# Nanobody design against a putative two-component response regulator from Rhodospirillales

Target, a putative two-component signal transduction response regulator: MTTSDHSVRILLVEDNPGDARLTKEAFRAGKVPCEVDHVVNGEEAMAFLRREGSYGDRKKPHMVLLDLNMPRMDGREVLAAMSNDAELKDIPVIALTTSSAPEDIEACYRNGANAYVVKPPEFNSFIEKVRALEAFWFGTASLPEFVAI

Starting nanobody, numbered sequentially along the chain like the target: QVQLQESGGGLVQAGESLRLSCAASGGTFSIASMGWFRQAPGKEREFVASINLFDGSTYAMDFVKGRFTISRDNSKNTLYLQMNSLKPEDTAVYYCAAARRGGPFADEELYDYWGQGTQVTVSS

The predicted pose of the binder on its target:
Amino acid sequence: MTTSDHSVRILLVEDNPGDARLTKEAFRAGKVPCEVDHVVNGEEAMAFLRREGSYGDRKKPHMVLLDLNMPRMDGREVLAAMSNDAELKDIPVIALTTSSAPEDIEACYRNGANAYVVKPPEFNSFIEKVRALEAFWFGTASLPEFVAI
Amino acid sequence: QVQLQESGGGLVQAGESLRLSCAASGGTFSIASMGWFRQAPGKEREFVASINLFDGSTYAMDFVKGRFTISRDNSKNTLYLQMNSLKPEDTAVYYCAAARRGGPFADEELYDYWGQGTQVTVSS
Repeated sequence: MTTSDHSVRILLVEDNPGDARLTKEAFRAGKVPCEVDHVVNGEEAMAFLRREGSYGDRKKPHMVLLDLNMPRMDGREVLAAMSNDAELKDIPVIALTTSSAPEDIEACYRNGANAYVVKPPEFNSFIEKVRALEAFWFGTASLPEFVAI
Repeated sequence: QVQLQESGGGLVQAGESLRLSCAASGGTFSIASMGWFRQAPGKEREFVASINLFDGSTYAMDFVKGRFTISRDNSKNTLYLQMNSLKPEDTAVYYCAAARRGGPFADEELYDYWGQGTQVTVSS
């Protein structure tokens, strides 16, 4: 049985190890089998997405979860780079942030994010956000074709 | 490539209603927002309404407020525009548009994919 070939592949870009652990746990508790790869900054995210260096054997993710609360402005650089790359622009990017300010949401979407999720203060509320993401992207839509080409 | 096909246009009398549909196909996984634009004869294309496919939030221009409603079915593959109380000035080609980024947005340049348009003609 080749169950791993049917798992949703998620790249989590998150510098906070506690938030990364909570995010992984939320997807483990979800309804869709997921494999979560975790990188801690934008440079590593781009290396992963371009399968450079130690990431040469990695498969293209179906979705990127991008924490915009990282200390540097790496998140916006990742969004721009993905939007300008023909191989990466169709991978959904879900922005994760603590801000609910309308200006920040609009800026995030203008920078190319497919969805914007305000990190709730409680884990159970975060699980609900993860369940909504799963339902929208993986419950009714076909997964993108594999990066086999 | 994402393809959008509008339908439901036609000739109606003022005060009547029409429902436009837009079917999306081909690589729709990355689409996060959709919208309607229109272009009247001799005018520039203008924004009508838009919807964020993930959270359902909508934005519509004041000139259609209360008369037009944007919606989608339970899948993200079909977009609707319910047009009530139609006026002759609503006569236009109506275009469906879709974007990879979330919305709703009125900015035409933020939409990545466009349909061919469907004609709506409202006679007085």

All structures and binding outcomes here are computed predictions, with no affinity measurements behind them.

## CDR1 and the target surface around D90 and W137

Trial 1 makes the change S30H in the binder's CDR1. The serine rests against target D90, and its backbone hydrogen-bonds to target N114. The modelled interface improves, and this becomes the best design so far. Histidine keeps both interactions, while binder R100 gains a hydrogen bond to the backbone of target K89. The larger polar side chain may fit better beside the aspartate, though its own contacts do not explain the gain.

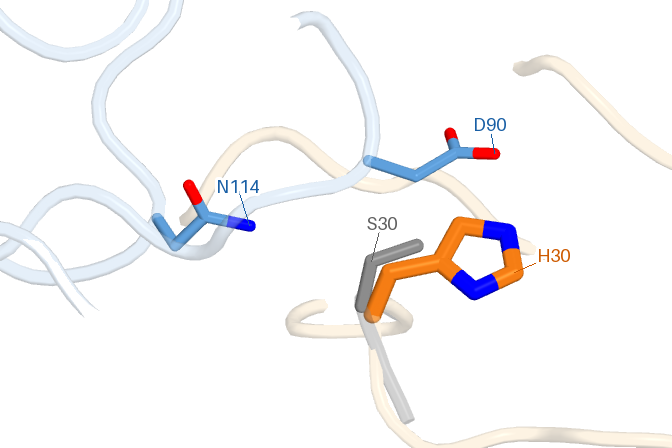
S30H beside target D90 and N114, with the old side chain gray, the new one orange and target residues blue. The close-ups each come from a single predicted structure, whose polar contacts are dashed; a bond that most other predictions lack is treated as absent in the text.

Trial 2 tests F29Y. Binder F29 lies against target P92, W137 and F138, with a backbone hydrogen bond to W137. The change is predicted to be neutral and is not kept. Tyrosine retains that bond but moves its packing to target P144 and F146, and binder R100 loses its bond to K89. One set of nonpolar contacts appears to compensate for another.

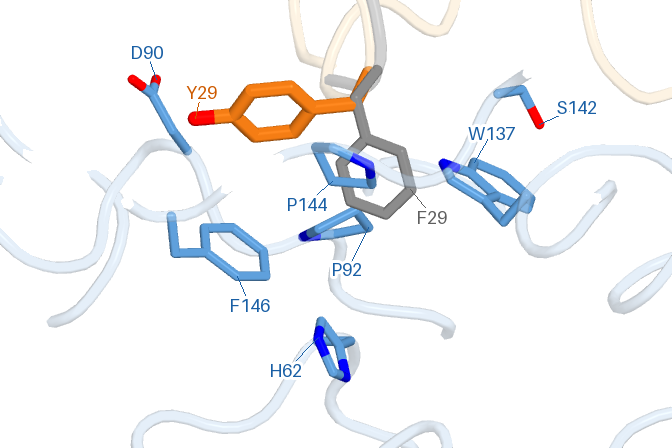
F29Y among target P92, W137, P144 and F146.

Trial 3, I31H, replaces a binder isoleucine that only grazes target F136. The variant ranks lower than the best design so far. Histidine makes equally little contact, but the pose shifts: binder F29 leaves target P92, and binder H30 and G102 lose their backbone bonds to target N114. Isoleucine may help shape CDR1 in a way that a polar ring cannot.

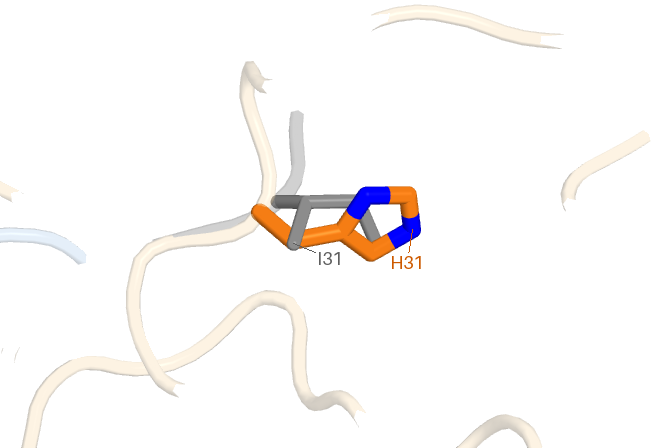
I31H, with no target residue near enough to be drawn.

## The target's N114 loop and P92 patch

Trial 4 introduces R100N in CDR3. The binder's arginine lies along target K89 and hydrogen-bonds to its backbone, while its own backbone bonds to target N114. This change is predicted to diminish binding. Asparagine keeps only the N114 bond. It is probably too short to reach K89, and that reach seems to outweigh any cost of placing arginine near a lysine.

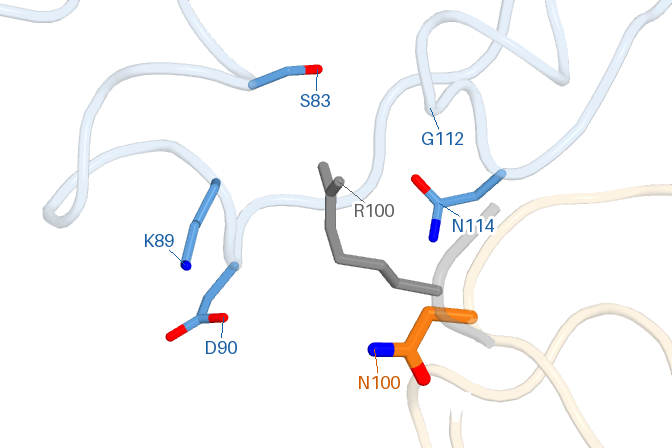
R100N near target K89, D90 and N114.

Trial 5 is G102W, at a binder glycine that forms backbone-to-backbone hydrogen bonds with target A113 and N114. The variant is expected to be a far weaker binder. It has no reliable pose from which to read contacts. Backbone pairing brings the chains very close, likely leaving no room for an indole ring.

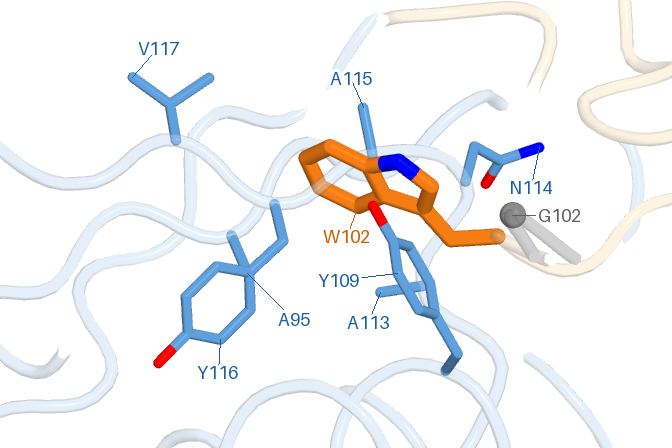
G102W laid onto the earlier design's pose, near target Y109, A113, N114 and A115.

Trial 6 returns to binder F29, which sits against target P92, W137 and F138, with the change F29S. The modelled interface deteriorates. Serine preserves the backbone bond to W137 but supplies none of the packing. Since tyrosine is tolerated, this position seems to need a large ring to cover the nonpolar patch.

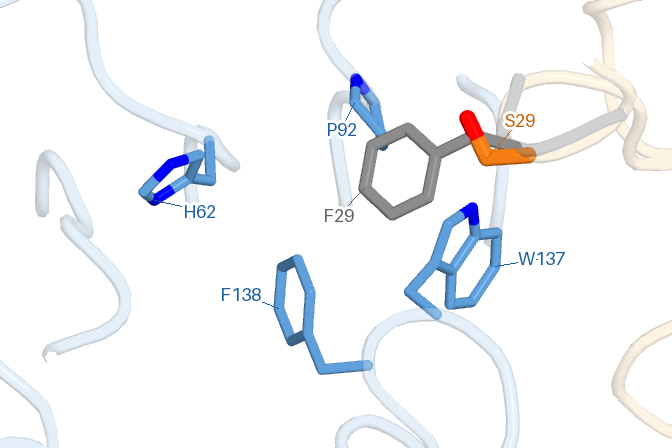
F29S facing target P92, W137 and F138.

## The target segment from Y109 to N114

Trial 7 makes L110H in CDR3, where the binder's leucine leans on target R110. The change is predicted to be deleterious. Histidine hardly reaches the arginine. Leucine probably suits the nonpolar stem of that side chain better than a polar ring does.

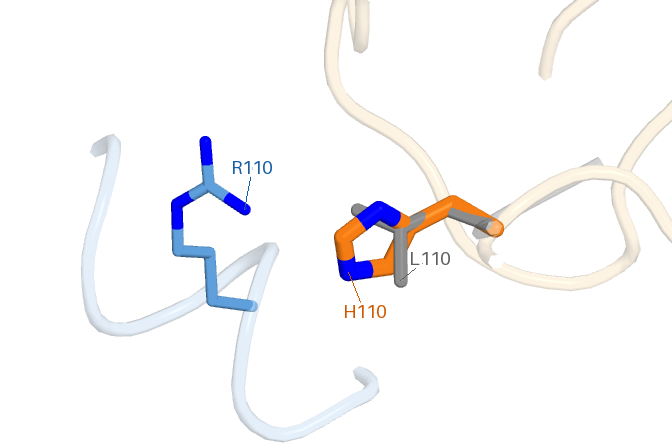
L110H beside target R110.

In trial 8, R101G removes the side chain of a binder arginine that contacts target G112 and hydrogen-bonds to the backbone of target R110. The design ranks far lower, and no dependable pose emerges. The arginine may anchor CDR3 at the end of the target helix, where exposed carbonyls welcome a positively charged donor. Glycine offers no such group and may also loosen the loop.

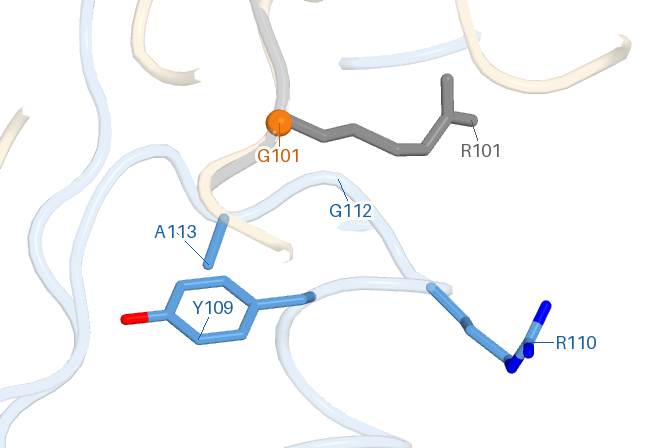
R101G laid onto the earlier design's pose, near target Y109, R110 and G112.

Trial 9 tries R101L, putting a nonpolar side chain in place of the same arginine at target R110 and G112. Binding is predicted to diminish sharply. Here too the placement of the binder is uncertain. Leucine has bulk but cannot donate a side-chain hydrogen bond, which suggests that filling the space is not enough.

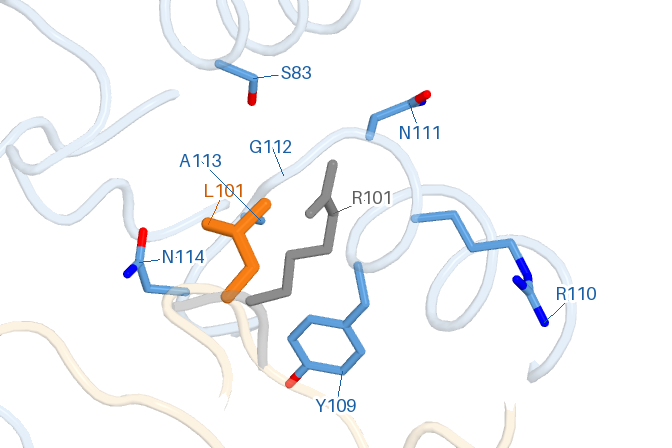
R101L laid onto the earlier design's pose, beside target R110, N111 and G112.

Trial 10 moves to CDR2 with N52K. The binder's asparagine hydrogen-bonds to target Y109. The modelled interface deteriorates greatly. Lysine touches Y109 without that bond, and although binder R101 gains packing against target R110, binder G102 loses its backbone bond to target N114. The longer, charged side chain may disturb the seating of the neighboring CDR3.

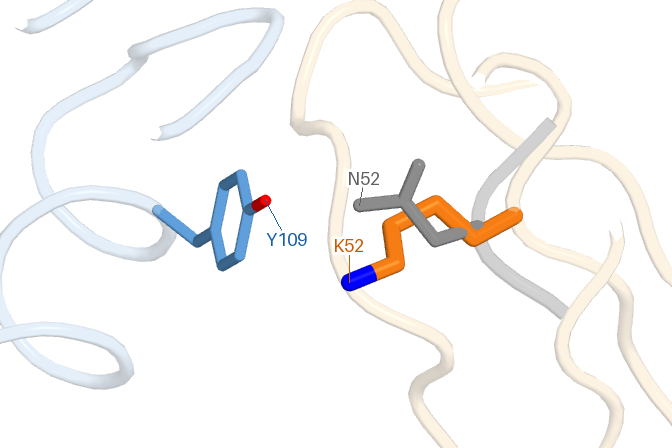
N52K next to target Y109.

Trial 11, R101E, reverses the charge of the binder residue that meets target G112 and the R110 backbone. A much weaker binder is expected, and the model settles on no convincing pose. Glutamate cannot donate a hydrogen bond to a carbonyl and would likely be repelled by one. Glycine, leucine and glutamate all lack arginine's long, positive donor group, which may account for their shared outcome.

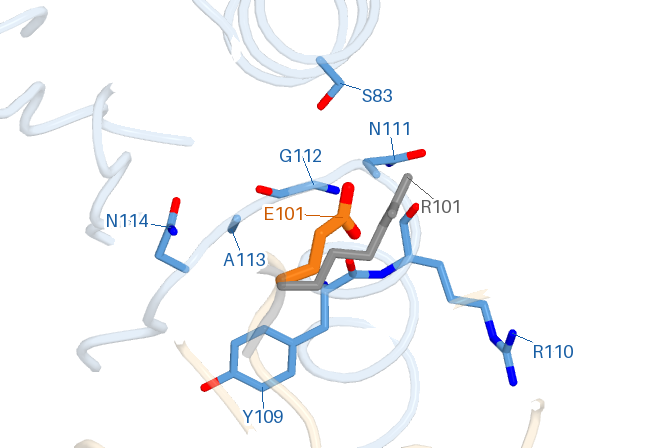
R101E laid onto the earlier design's pose, beside target R110, N111 and G112.

Trial 12 adds a methyl group with G102A, where the binder's backbone pairs with target A113 and N114. The change is predicted to be strongly deleterious. As with tryptophan, no trustworthy pose is found. The site may have no space for any side chain, or the loop may need backbone angles that only glycine adopts easily.

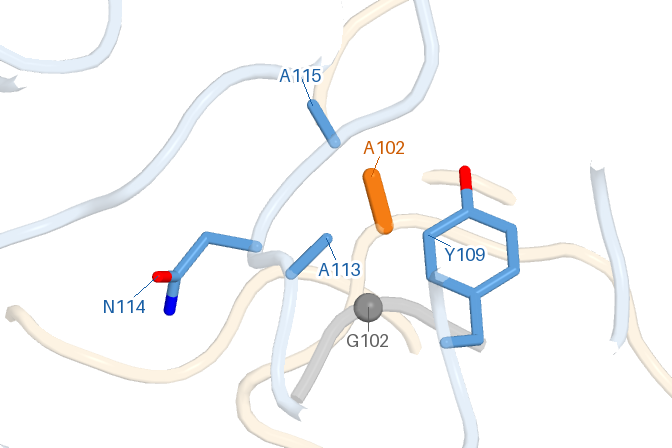
G102A near target Y109, A113, N114 and A115.

## The target's helical surfaces at Y109 and F136

Trial 13 tests A106K, at a binder alanine in CDR3 with no consistent target contact. The variant ranks about level with the best design so far, so S30H remains the only change carried forward. Lysine finds no lasting partner either, and its charge presumably stays in solvent.

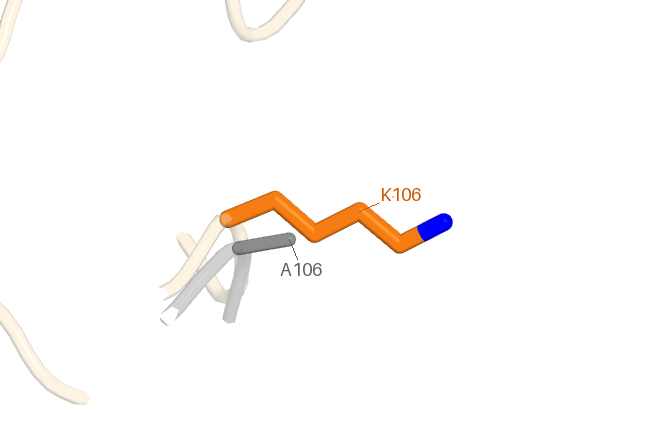
A106K, with no target residue within drawing distance.

Trial 14 makes G103N, at a binder glycine that just brushes target Y109. The change is predicted to boost binding, and it joins S30H in the best design so far. Asparagine now packs against Y109, and binder F105 gains contact with target E106. A modest side chain seems to fill spare room beside the tyrosine and may help settle the loop against the helix.

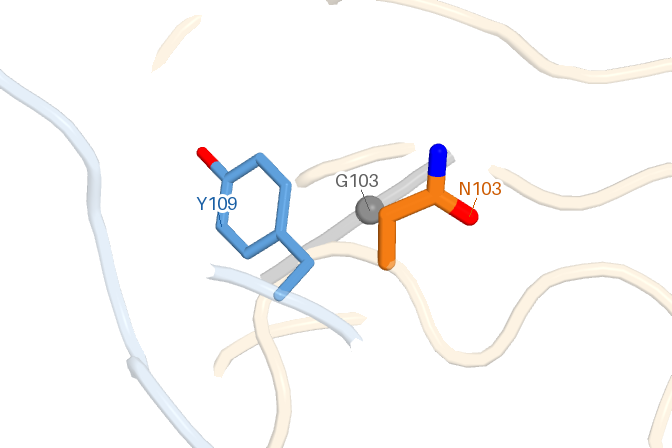
G103N beside target Y109.

Trial 15 is F105L. The binder's phenylalanine spans target E106, Y109 and R110 along one face of that helix. The design ranks far lower. Leucine holds no persistent contact with the target, so hydrophobicity alone appears insufficient. The reach and flat face of the ring are probably what let it lie across these side chains.

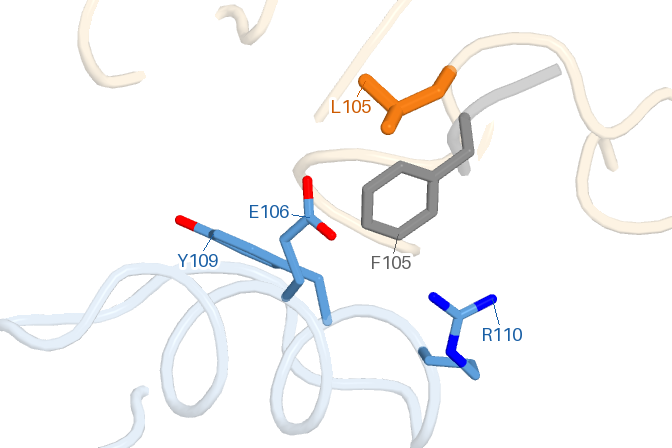
F105L opposite target E106, Y109 and R110.

Trial 16 makes the same substitution in CDR2, F54L. Binder F54 nestles among target A115, A132, L133 and F136. The variant is expected to be a much weaker binder. Leucine still touches L133 and F136 but loses both alanines. It likely underfills this hydrophobic pocket between strand and helix.

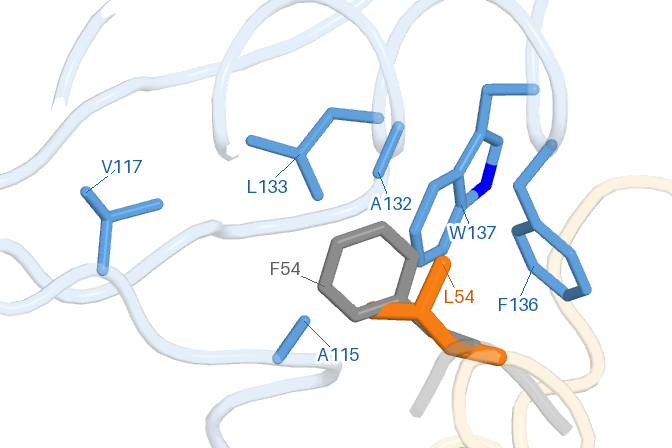
F54L among target A115, A132, L133 and F136.

Trial 17, N103F, replaces the binder asparagine that rests on target Y109. The modelled interface deteriorates markedly. Phenylalanine also packs against Y109, but its neighbors lose contacts: binder R101 its bond to the Y109 backbone, binder G102 its bond to target N114, and binder F105 its packing on Y109. The space that accommodates asparagine seems too small for a ring, which may push CDR3 out of position.

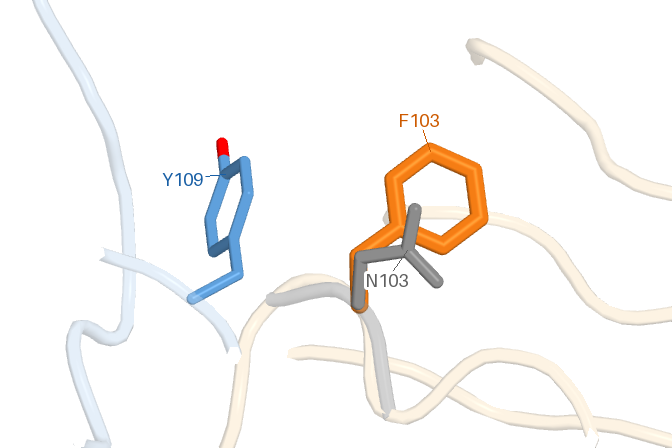
N103F against target Y109.

## What this target wants from a binder

The best design overall carries S30H and G103N. It ranks far higher than the starting nanobody, and its predicted interface is of moderate confidence.

Final sequence: QVQLQESGGGLVQAGESLRLSCAASGGTFHIASMGWFRQAPGKEREFVASINLFDGSTYAMDFVKGRFTISRDNSKNTLYLQMNSLKPEDTAVYYCAAARRGNPFADEELYDYWGQGTQVTVSS

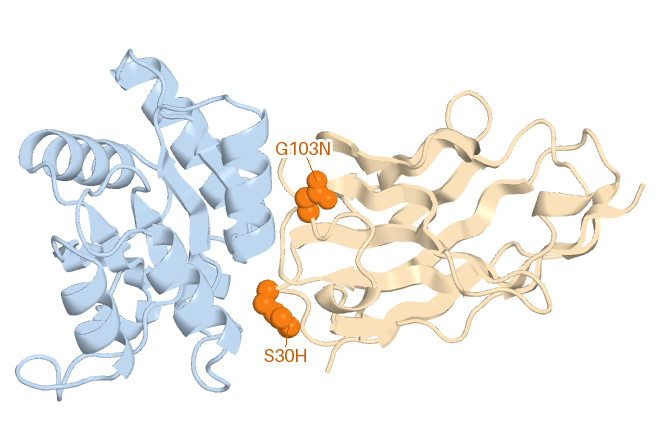
The final complex, with the target pale blue, the binder pale orange and the side chains changed by S30H and G103N as orange spheres.

The predictions favor a CDR3 that lies close along the target's Y109 to N114 segment. Binder G102 pairs with the backbone of target A113 and N114, and binder R101 bonds to the backbone of target Y109 and R110. Neither tolerates any replacement tried. Arginine is also preferred at binder position 100, where in the final model it reaches target K89 and forms a salt bridge with D90. Binder D107 forms another with target R110, though its contribution is untested.

Aromatic side chains are favored for the main packing sites: binder F54 in the pocket by target L133 and F136, binder F105 across target E106, Y109 and R110, and phenylalanine or tyrosine at binder position 29 near target W137. Beside target Y109, the models prefer compact, polar asparagines at binder positions 52 and 103. They also favor histidine at binder position 30, next to target D90, and the original nonpolar I31 and L110 over histidine. Binder position 106 accepts alanine or lysine.

The changes predicted to cost most, and so to avoid, are adding a side chain at binder position 102, removing R101, shrinking F54 or F105 to leucine, and crowding target Y109 with lysine at binder position 52 or phenylalanine at 103.